Greasy side chains sit right beside charged and polar ones on the helices and loops of this HEAT repeat domain-containing protein. A binder has to cover the oily patches while leaving their polar neighbours either a partner or access to water. Here the binder is a nanobody, and each mutant is compared with its parent, the best design up to that point. Nothing is measured in the lab: both the structures and the effects on binding are computational predictions.

Target: MSGPDIPLQAFAALLHSDNVATVCRALNMYQVAASYTRLSGGNPLEPLGGEVRLVAREILSRPPVEADEEIRAGFDHLSALNVLTSLAEPEDAELIARVLESTEDEQIRAVATLAAAAVRNQ

Starting nanobody: EVQLVESGGGLVQPGRSLTLSCAASGFTSSNILMGWYRQAPGKQRELVAAIDLDFTFYADSVKGRFTISRDNAKNSIYLQMNSLRPEDTALYYCAAQLWREPFIFYWGQGTQVTVSS

Computed backbone of the complex, before any changes:
Amino acid sequence: MSGPDIPLQAFAALLHSDNVATVCRALNMYQVAASYTRLSGGNPLEPLGGEVRLVAREILSRPPVEADEEIRAGFDHLSALNVLTSLAEPEDAELIARVLESTEDEQIRAVATLAAAAVRNQ
Amino acid sequence: EVQLVESGGGLVQPGRSLTLSCAASGFTSSNILMGWYRQAPGKQRELVAAIDLDFTFYADSVKGRFTISRDNAKNSIYLQMNSLRPEDTALYYCAAQLWREPFIFYWGQGTQVTVSS
């Protein structure tokens, strides 16, 4: 009974959760699928790539989250930048640059640098 | 410290089956992404199958032949490999990622699977 559409609907529910930790988990699942299946031609989450990118952009448009019991400070920005290393389009360059210039978090700076490089290589 | 121990590799004839096992230890969360990757000589390491929550992911080349499963009580995953082909020959690695550490992957030492007449 497990068809491609069932995982996509369940994934989309995680991606649009009201819980930021749940959204971040969905972003990280996407990035695993994108990073390691791209050469095999089989990213099962690819149909939702555009939606994942838009969620990542929304996250980067607001301040990074403060730490709580589930996640470290800025984990939403880290997760969003991570998927943009695979999904960024040229119009994302300015947003990524603003994050890179405003952050004092070394992990966020490192991932933003990678995402910026991904945009430049398009 | 997360540790991953693979077992079940070996030499088999085409068309036969193997089951790989991976036991994970050294973590306090039951919510980890685990998977099997493989690397054939001269090729890049590639994802074979992964499991997180209720989601399973398979490379196209193994769909319908391989099945990943998880036993949360034992912190273990399994890869049932049926209808093995010579192109499945590779060093198979168990991998784990704590979802709160998305840039850190933990790898086992690998177990060799060789499919040959």

Numbering runs sequentially along each chain and follows no antibody scheme. All mutations are in the nanobody, whose binding loops are CDR1, CDR2 and CDR3.

## Mutant 1: Arg100Ser

Arg100Ser, in CDR3, is expected to hurt binding. It trades a long, positively charged side chain for a short hydroxyl-bearing one. Neither the starting design nor this mutant can be placed reliably on the target, so no particular contact explains the result.

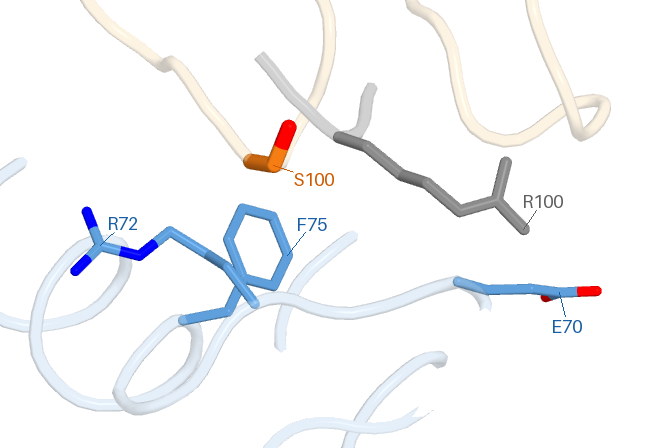
Arg100Ser, with the old side chain in gray, the new one in orange, and target residues Glu70, Arg72 and Phe75 in blue. In every panel, a dashed line is a polar contact in that particular model; the description keeps to bonds found in a majority of the models.

## Mutant 2: Phe103Ile

Phe103Ile gives a poorer predicted binder. This CDR3 position stays hydrophobic, but a flat ring becomes a smaller, branched side chain. The binding orientation remains uncertain, which leaves the cause open.

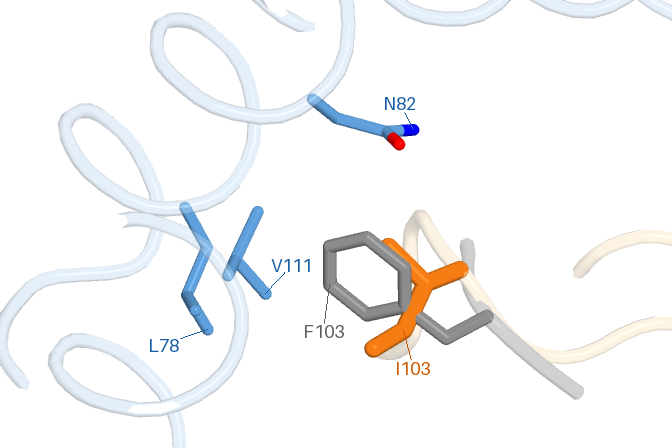
Phe103Ile with target residues Leu78, Asn82 and Val111.

## Mutant 3: Pro102Ser

With Pro102Ser, predicted binding is reduced. Proline restricts the backbone, so serine may make CDR3 floppier, although there is no dependable complex to check that idea against.

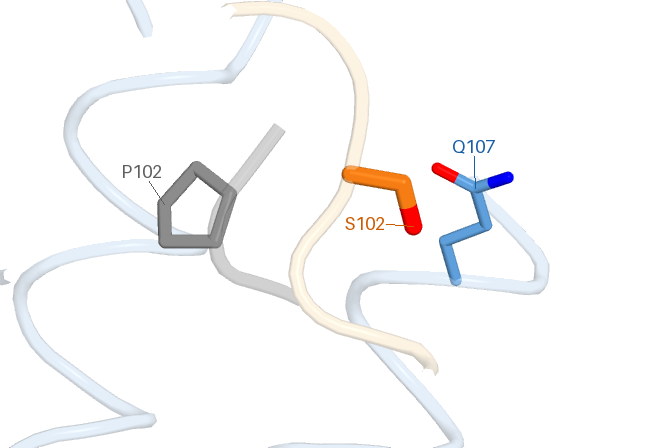
Pro102Ser near target Gln107, with the parent overlaid on the mutant's pose.

## Mutant 4: Trp99Ile

Trp99Ile weakens predicted binding. Isoleucine keeps this part of CDR3 greasy but offers much less surface than tryptophan's double ring. The lost area could matter, but the placement is too doubtful to say where.

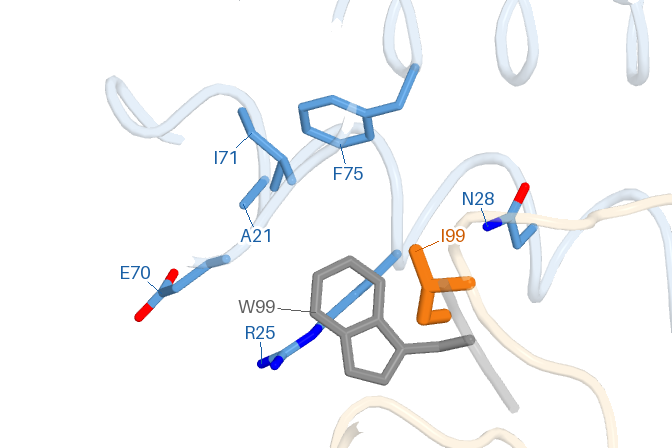
Trp99Ile among target residues Ala21, Arg25, Asn28, Glu70, Ile71 and Phe75.

## Mutant 5: Trp99Phe

Trp99Phe is also a poorer predicted binder, again without a settled orientation. Phenylalanine keeps an aromatic ring, so aromatic character alone seems insufficient. Tryptophan's size or its ring NH may be what counts.

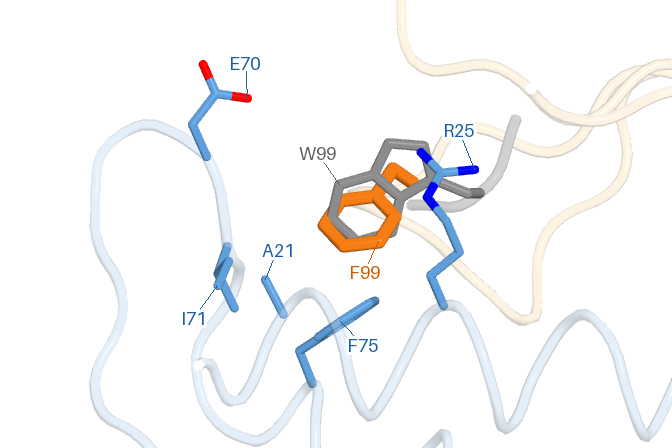
Trp99Phe with target residues Ala21, Arg25, Glu70, Ile71 and Phe75.

## Mutant 6: Arg100Leu

Predicted binding is weaker with Arg100Leu. Leucine retains more hydrocarbon than serine, yet neither substitutes for arginine. That hints at a need for its reach or its charged tip, though no trustworthy contacts support the inference.

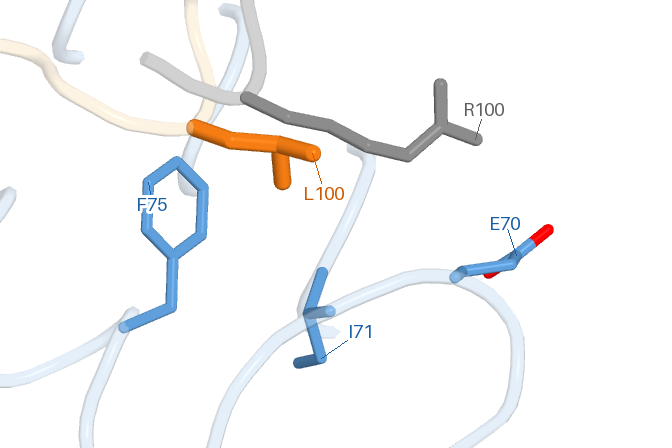
Arg100Leu beside target residues Glu70, Ile71 and Phe75.

## Mutant 7: Phe103Arg

Phe103Arg is expected to hurt. A flexible, charged side chain replaces a hydrophobic ring in CDR3, and charge is generally costly to bury. With the complex still ill defined, it is unclear whether that cost applies here.

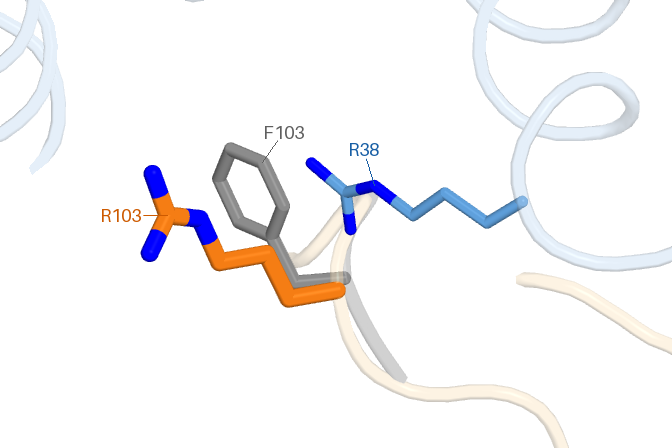
Phe103Arg near target Arg38, with the parent superimposed on the mutant's pose.

## Mutant 8: Phe55Val

In CDR2, Phe55Val reduces predicted binding. Valine has less reach and less nonpolar surface than phenylalanine, a plausible handicap that the uncertain model cannot confirm. The starting design remains the parent.

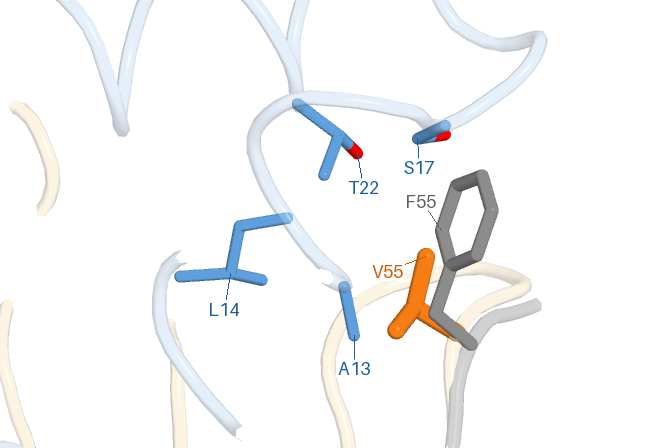
Phe55Val with target residues Ala13, Leu14, Ser17 and Thr22, the parent laid over the mutant's pose.

## Mutant 9: Phe57Ile

Phe57Ile, also in CDR2, gives a far better predicted binder and becomes the new parent. The nanobody now has a well-defined position on the target, with its Ile57 nestled against target Met29, Ala33 and Leu45.

Those residues, from a helix and a nearby loop, form a nonpolar patch well suited to a branched hydrocarbon. Phenylalanine is hydrophobic too, so the difference is probably shape: its rigid ring may be too bulky to settle here. The previous parent offers no reliable structure in which to see such a clash.

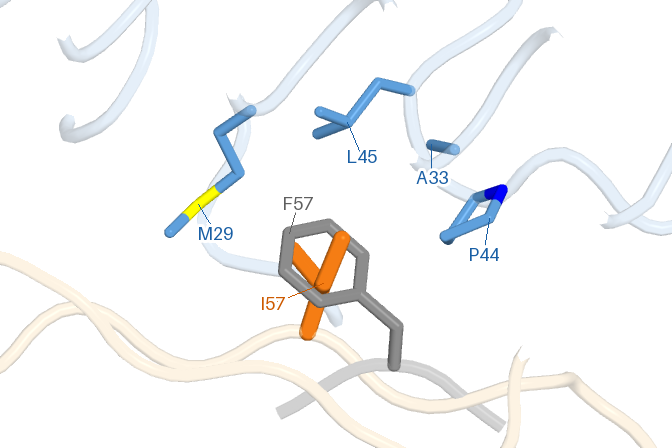
Phe57Ile with target residues Met29, Ala33, Pro44 and Leu45.

## Mutant 10: Arg100Ser

On the Ile57 parent, Arg100Ser makes predicted binding much weaker. The nanobody's Arg100 hydrogen-bonds to the backbone of target Glu70 and lies against Ile71. Serine keeps neither interaction and only grazes target Arg72 and Phe75.

Although Glu70 is acidic, the modelled bond is to its backbone and is not a salt bridge. Arginine's value probably lies in carrying hydrogen-bond donors at the end of a long arm. That would also fit the earlier result with leucine, whose side chain has no donor.

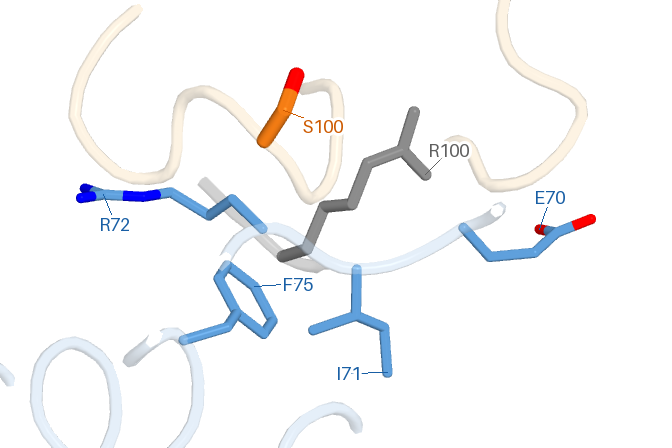
Arg100Ser with target residues Glu70, Ile71, Arg72 and Phe75.

## Mutant 11: Trp99Gln

With Trp99Gln, the modelled interface deteriorates sharply. In the parent, Trp99 rests against target Ala21, Arg25 and Phe75, while its backbone hydrogen-bonds to Asn28. With glutamine there, the nanobody no longer has a reliable placement.

The broad ring system appears to bridge neighbouring target helices. Isoleucine offers grease, phenylalanine a ring and glutamine an NH donor, yet each falls short of its own parent. The likeliest reading is that this position needs the whole large, flat surface.

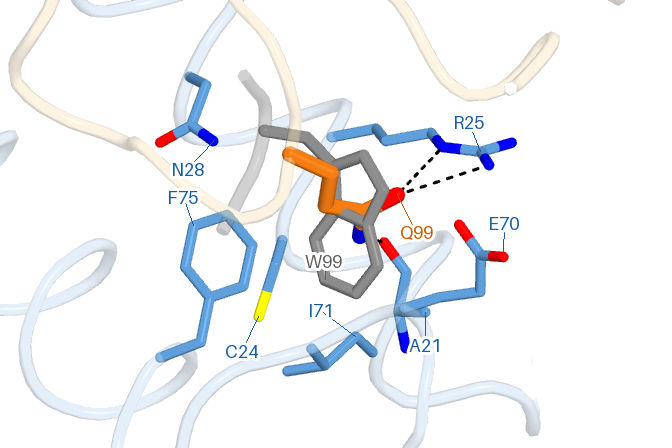
Trp99Gln among target residues including Ala21, Arg25, Asn28, Ile71 and Phe75.

## Mutant 12: Ile32Ala

Ile32Ala, in CDR1, is expected to help and is carried forward alongside Ile57. Both isoleucine and alanine merely brush target Arg25, so the direct contact does not explain the gain.

The differences appear elsewhere: the nanobody's Leu53 now meets target Thr22, and its Gln97 meets target Asn28. Trimming a side chain that contributes little may let the neighbouring loops sit closer to that helix.

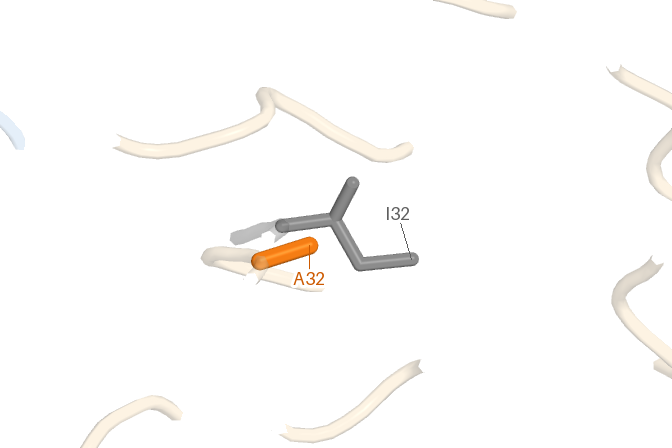
Ile32Ala, with no target residue near enough to be drawn.

## Mutant 13: Phe103Ile

In the parent carrying Ala32 and Ile57, Phe103Ile improves predicted binding and is kept. Phenylalanine contacts target Leu78, Asn82 and Val111, whereas isoleucine retains Asn82 and Val111 and gives up Leu78. No new partner accounts for the improvement, though the compact side chain may fit these helices more comfortably.

This same mutation is expected to hurt in the starting design. Its effect therefore depends on the rest of the nanobody, perhaps because a finer fit in CDR3 pays off only once the other loops are seated.

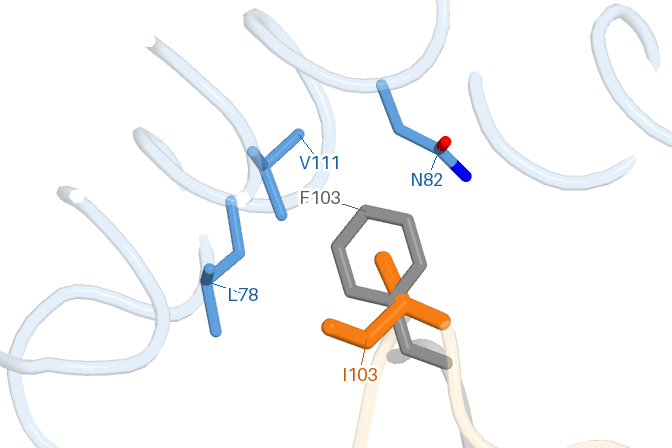
Phe103Ile beside target residues Leu78, Asn82 and Val111.

## Mutant 14: Asp52Glu

Asp52Glu, in CDR2, yields a far poorer predicted binder. Aspartate forms a salt bridge with target Arg25, and glutamate preserves it while also pressing against that arginine. Elsewhere, however, the nanobody's Tyr37 loses contact with target Val32, its Glu46 with target Ser40, and its Phe55 with target Leu14.

Glutamate has the same charge but is one methylene longer. Accommodating that length in the salt bridge may shift the whole nanobody and loosen distant packing. A chemically conservative swap can still be geometrically disruptive.

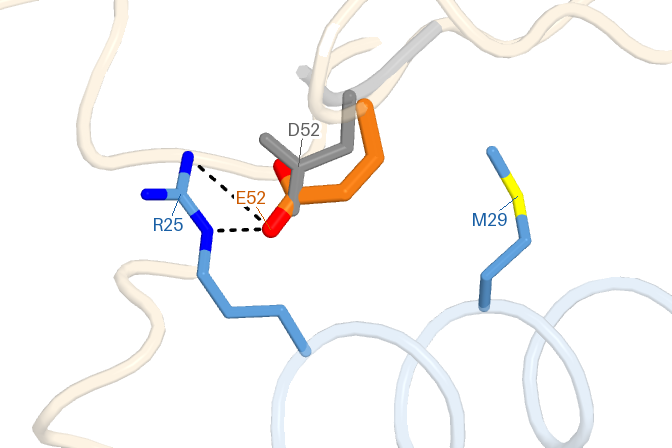
Asp52Glu with target residues Arg25 and Met29.

## Mutant 15: Ile103Leu

Predicted binding is essentially unchanged by Ile103Leu, so the parent keeps isoleucine. Leucine touches the same target residues, Asn82 and Val111. The nanobody's adjacent Pro102 loses its contact with target Phe75, at no evident overall cost. In this background, position 103 seems to accept a medium-sized aliphatic side chain with either branching pattern.

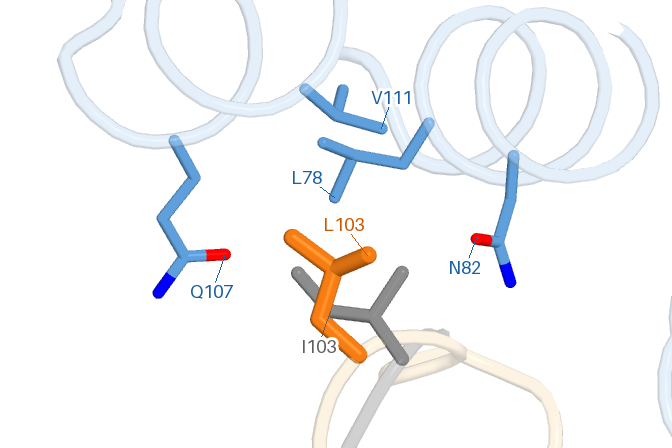
Ile103Leu with target residues Leu78, Asn82, Gln107 and Val111.

## Mutant 16: Phe55Trp

Phe55Trp leaves predicted binding about where it is and is not carried forward. The nanobody's Phe55 sits in a hydrophobic cluster formed by target Pro7, Ala10, Phe11, Leu14, Met29 and Leu45. Tryptophan keeps Pro7, Ala10 and Leu14 and adds Ile6, but gives up Phe11, Met29 and Leu45.

Its neighbours adjust too. The nanobody's Thr56 gains hydrogen bonds to the backbone of target Pro4 and Ile6, and its Ile57 reaches target Pro44, while its Glu46 stops packing against target Ser40. The gains near the target's N-terminus seem to roughly offset the losses.

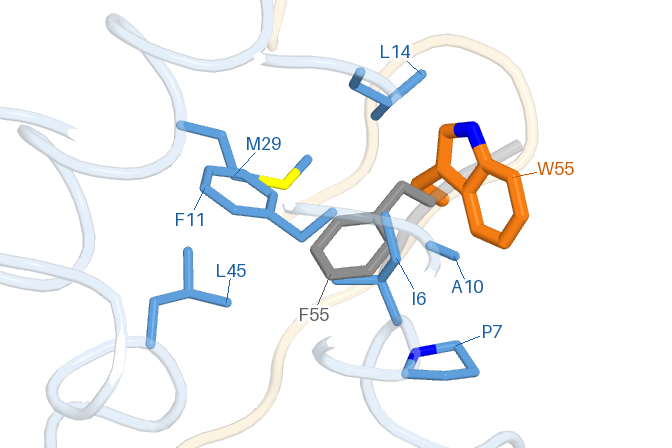
Phe55Trp among target residues Ile6, Pro7, Ala10, Phe11, Leu14, Met29 and Leu45.

## The resulting design

The best design of the series is Ile32Ala/Phe57Ile/Phe103Ile. It is a far better predicted binder than the starting nanobody, and its interface is modelled with confidence.

Final nanobody: EVQLVESGGGLVQPGRSLTLSCAASGFTSSNALMGWYRQAPGKQRELVAAIDLDFTIYADSVKGRFTISRDNAKNSIYLQMNSLRPEDTALYYCAAQLWREPIIFYWGQGTQVTVSS

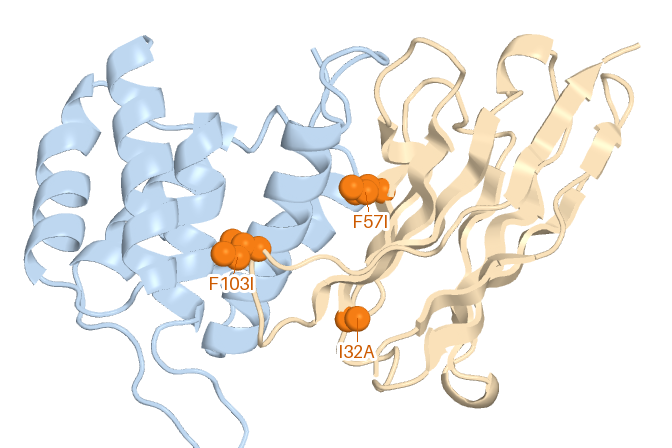
The whole final complex, with the target in pale blue, the nanobody in pale orange and the side chains that differ from the start as orange spheres.

## What this target wants

In CDR2, the predictions favor hydrophobic side chains of suitable shape: isoleucine at 57 against target Met29, Ala33 and Leu45, and a large aromatic at 55 against target Pro7, Ala10 and Leu14. Beside them, a short aspartate at 52 pairs with target Arg25. In CDR1, a small residue at 32 is preferred, apparently because it lets its neighbours approach.

In CDR3, the predictions favor tryptophan at 99 spanning target Ala21, Arg25, Ile71 and Phe75, arginine at 100 reaching the backbone of target Glu70, and proline at 102 against target Phe75 and Leu78. With Ala32 and Ile57 in place, either isoleucine or leucine suits 103. The nanobody's framework also takes part, with Tyr37, Leu47 and Trp107 gathered around target Tyr36, although no mutant tests these positions.

The changes to avoid, by these predictions, are phenylalanine at 57, a longer acid at 52, valine at 55, smaller replacements for Trp99 or Arg100, and, at least in the starting background, serine at 102 or arginine at 103. Matching charge and hydrophobicity is only part of the job, since some of the largest predicted effects come from side chains that keep their general chemistry and change in length or shape.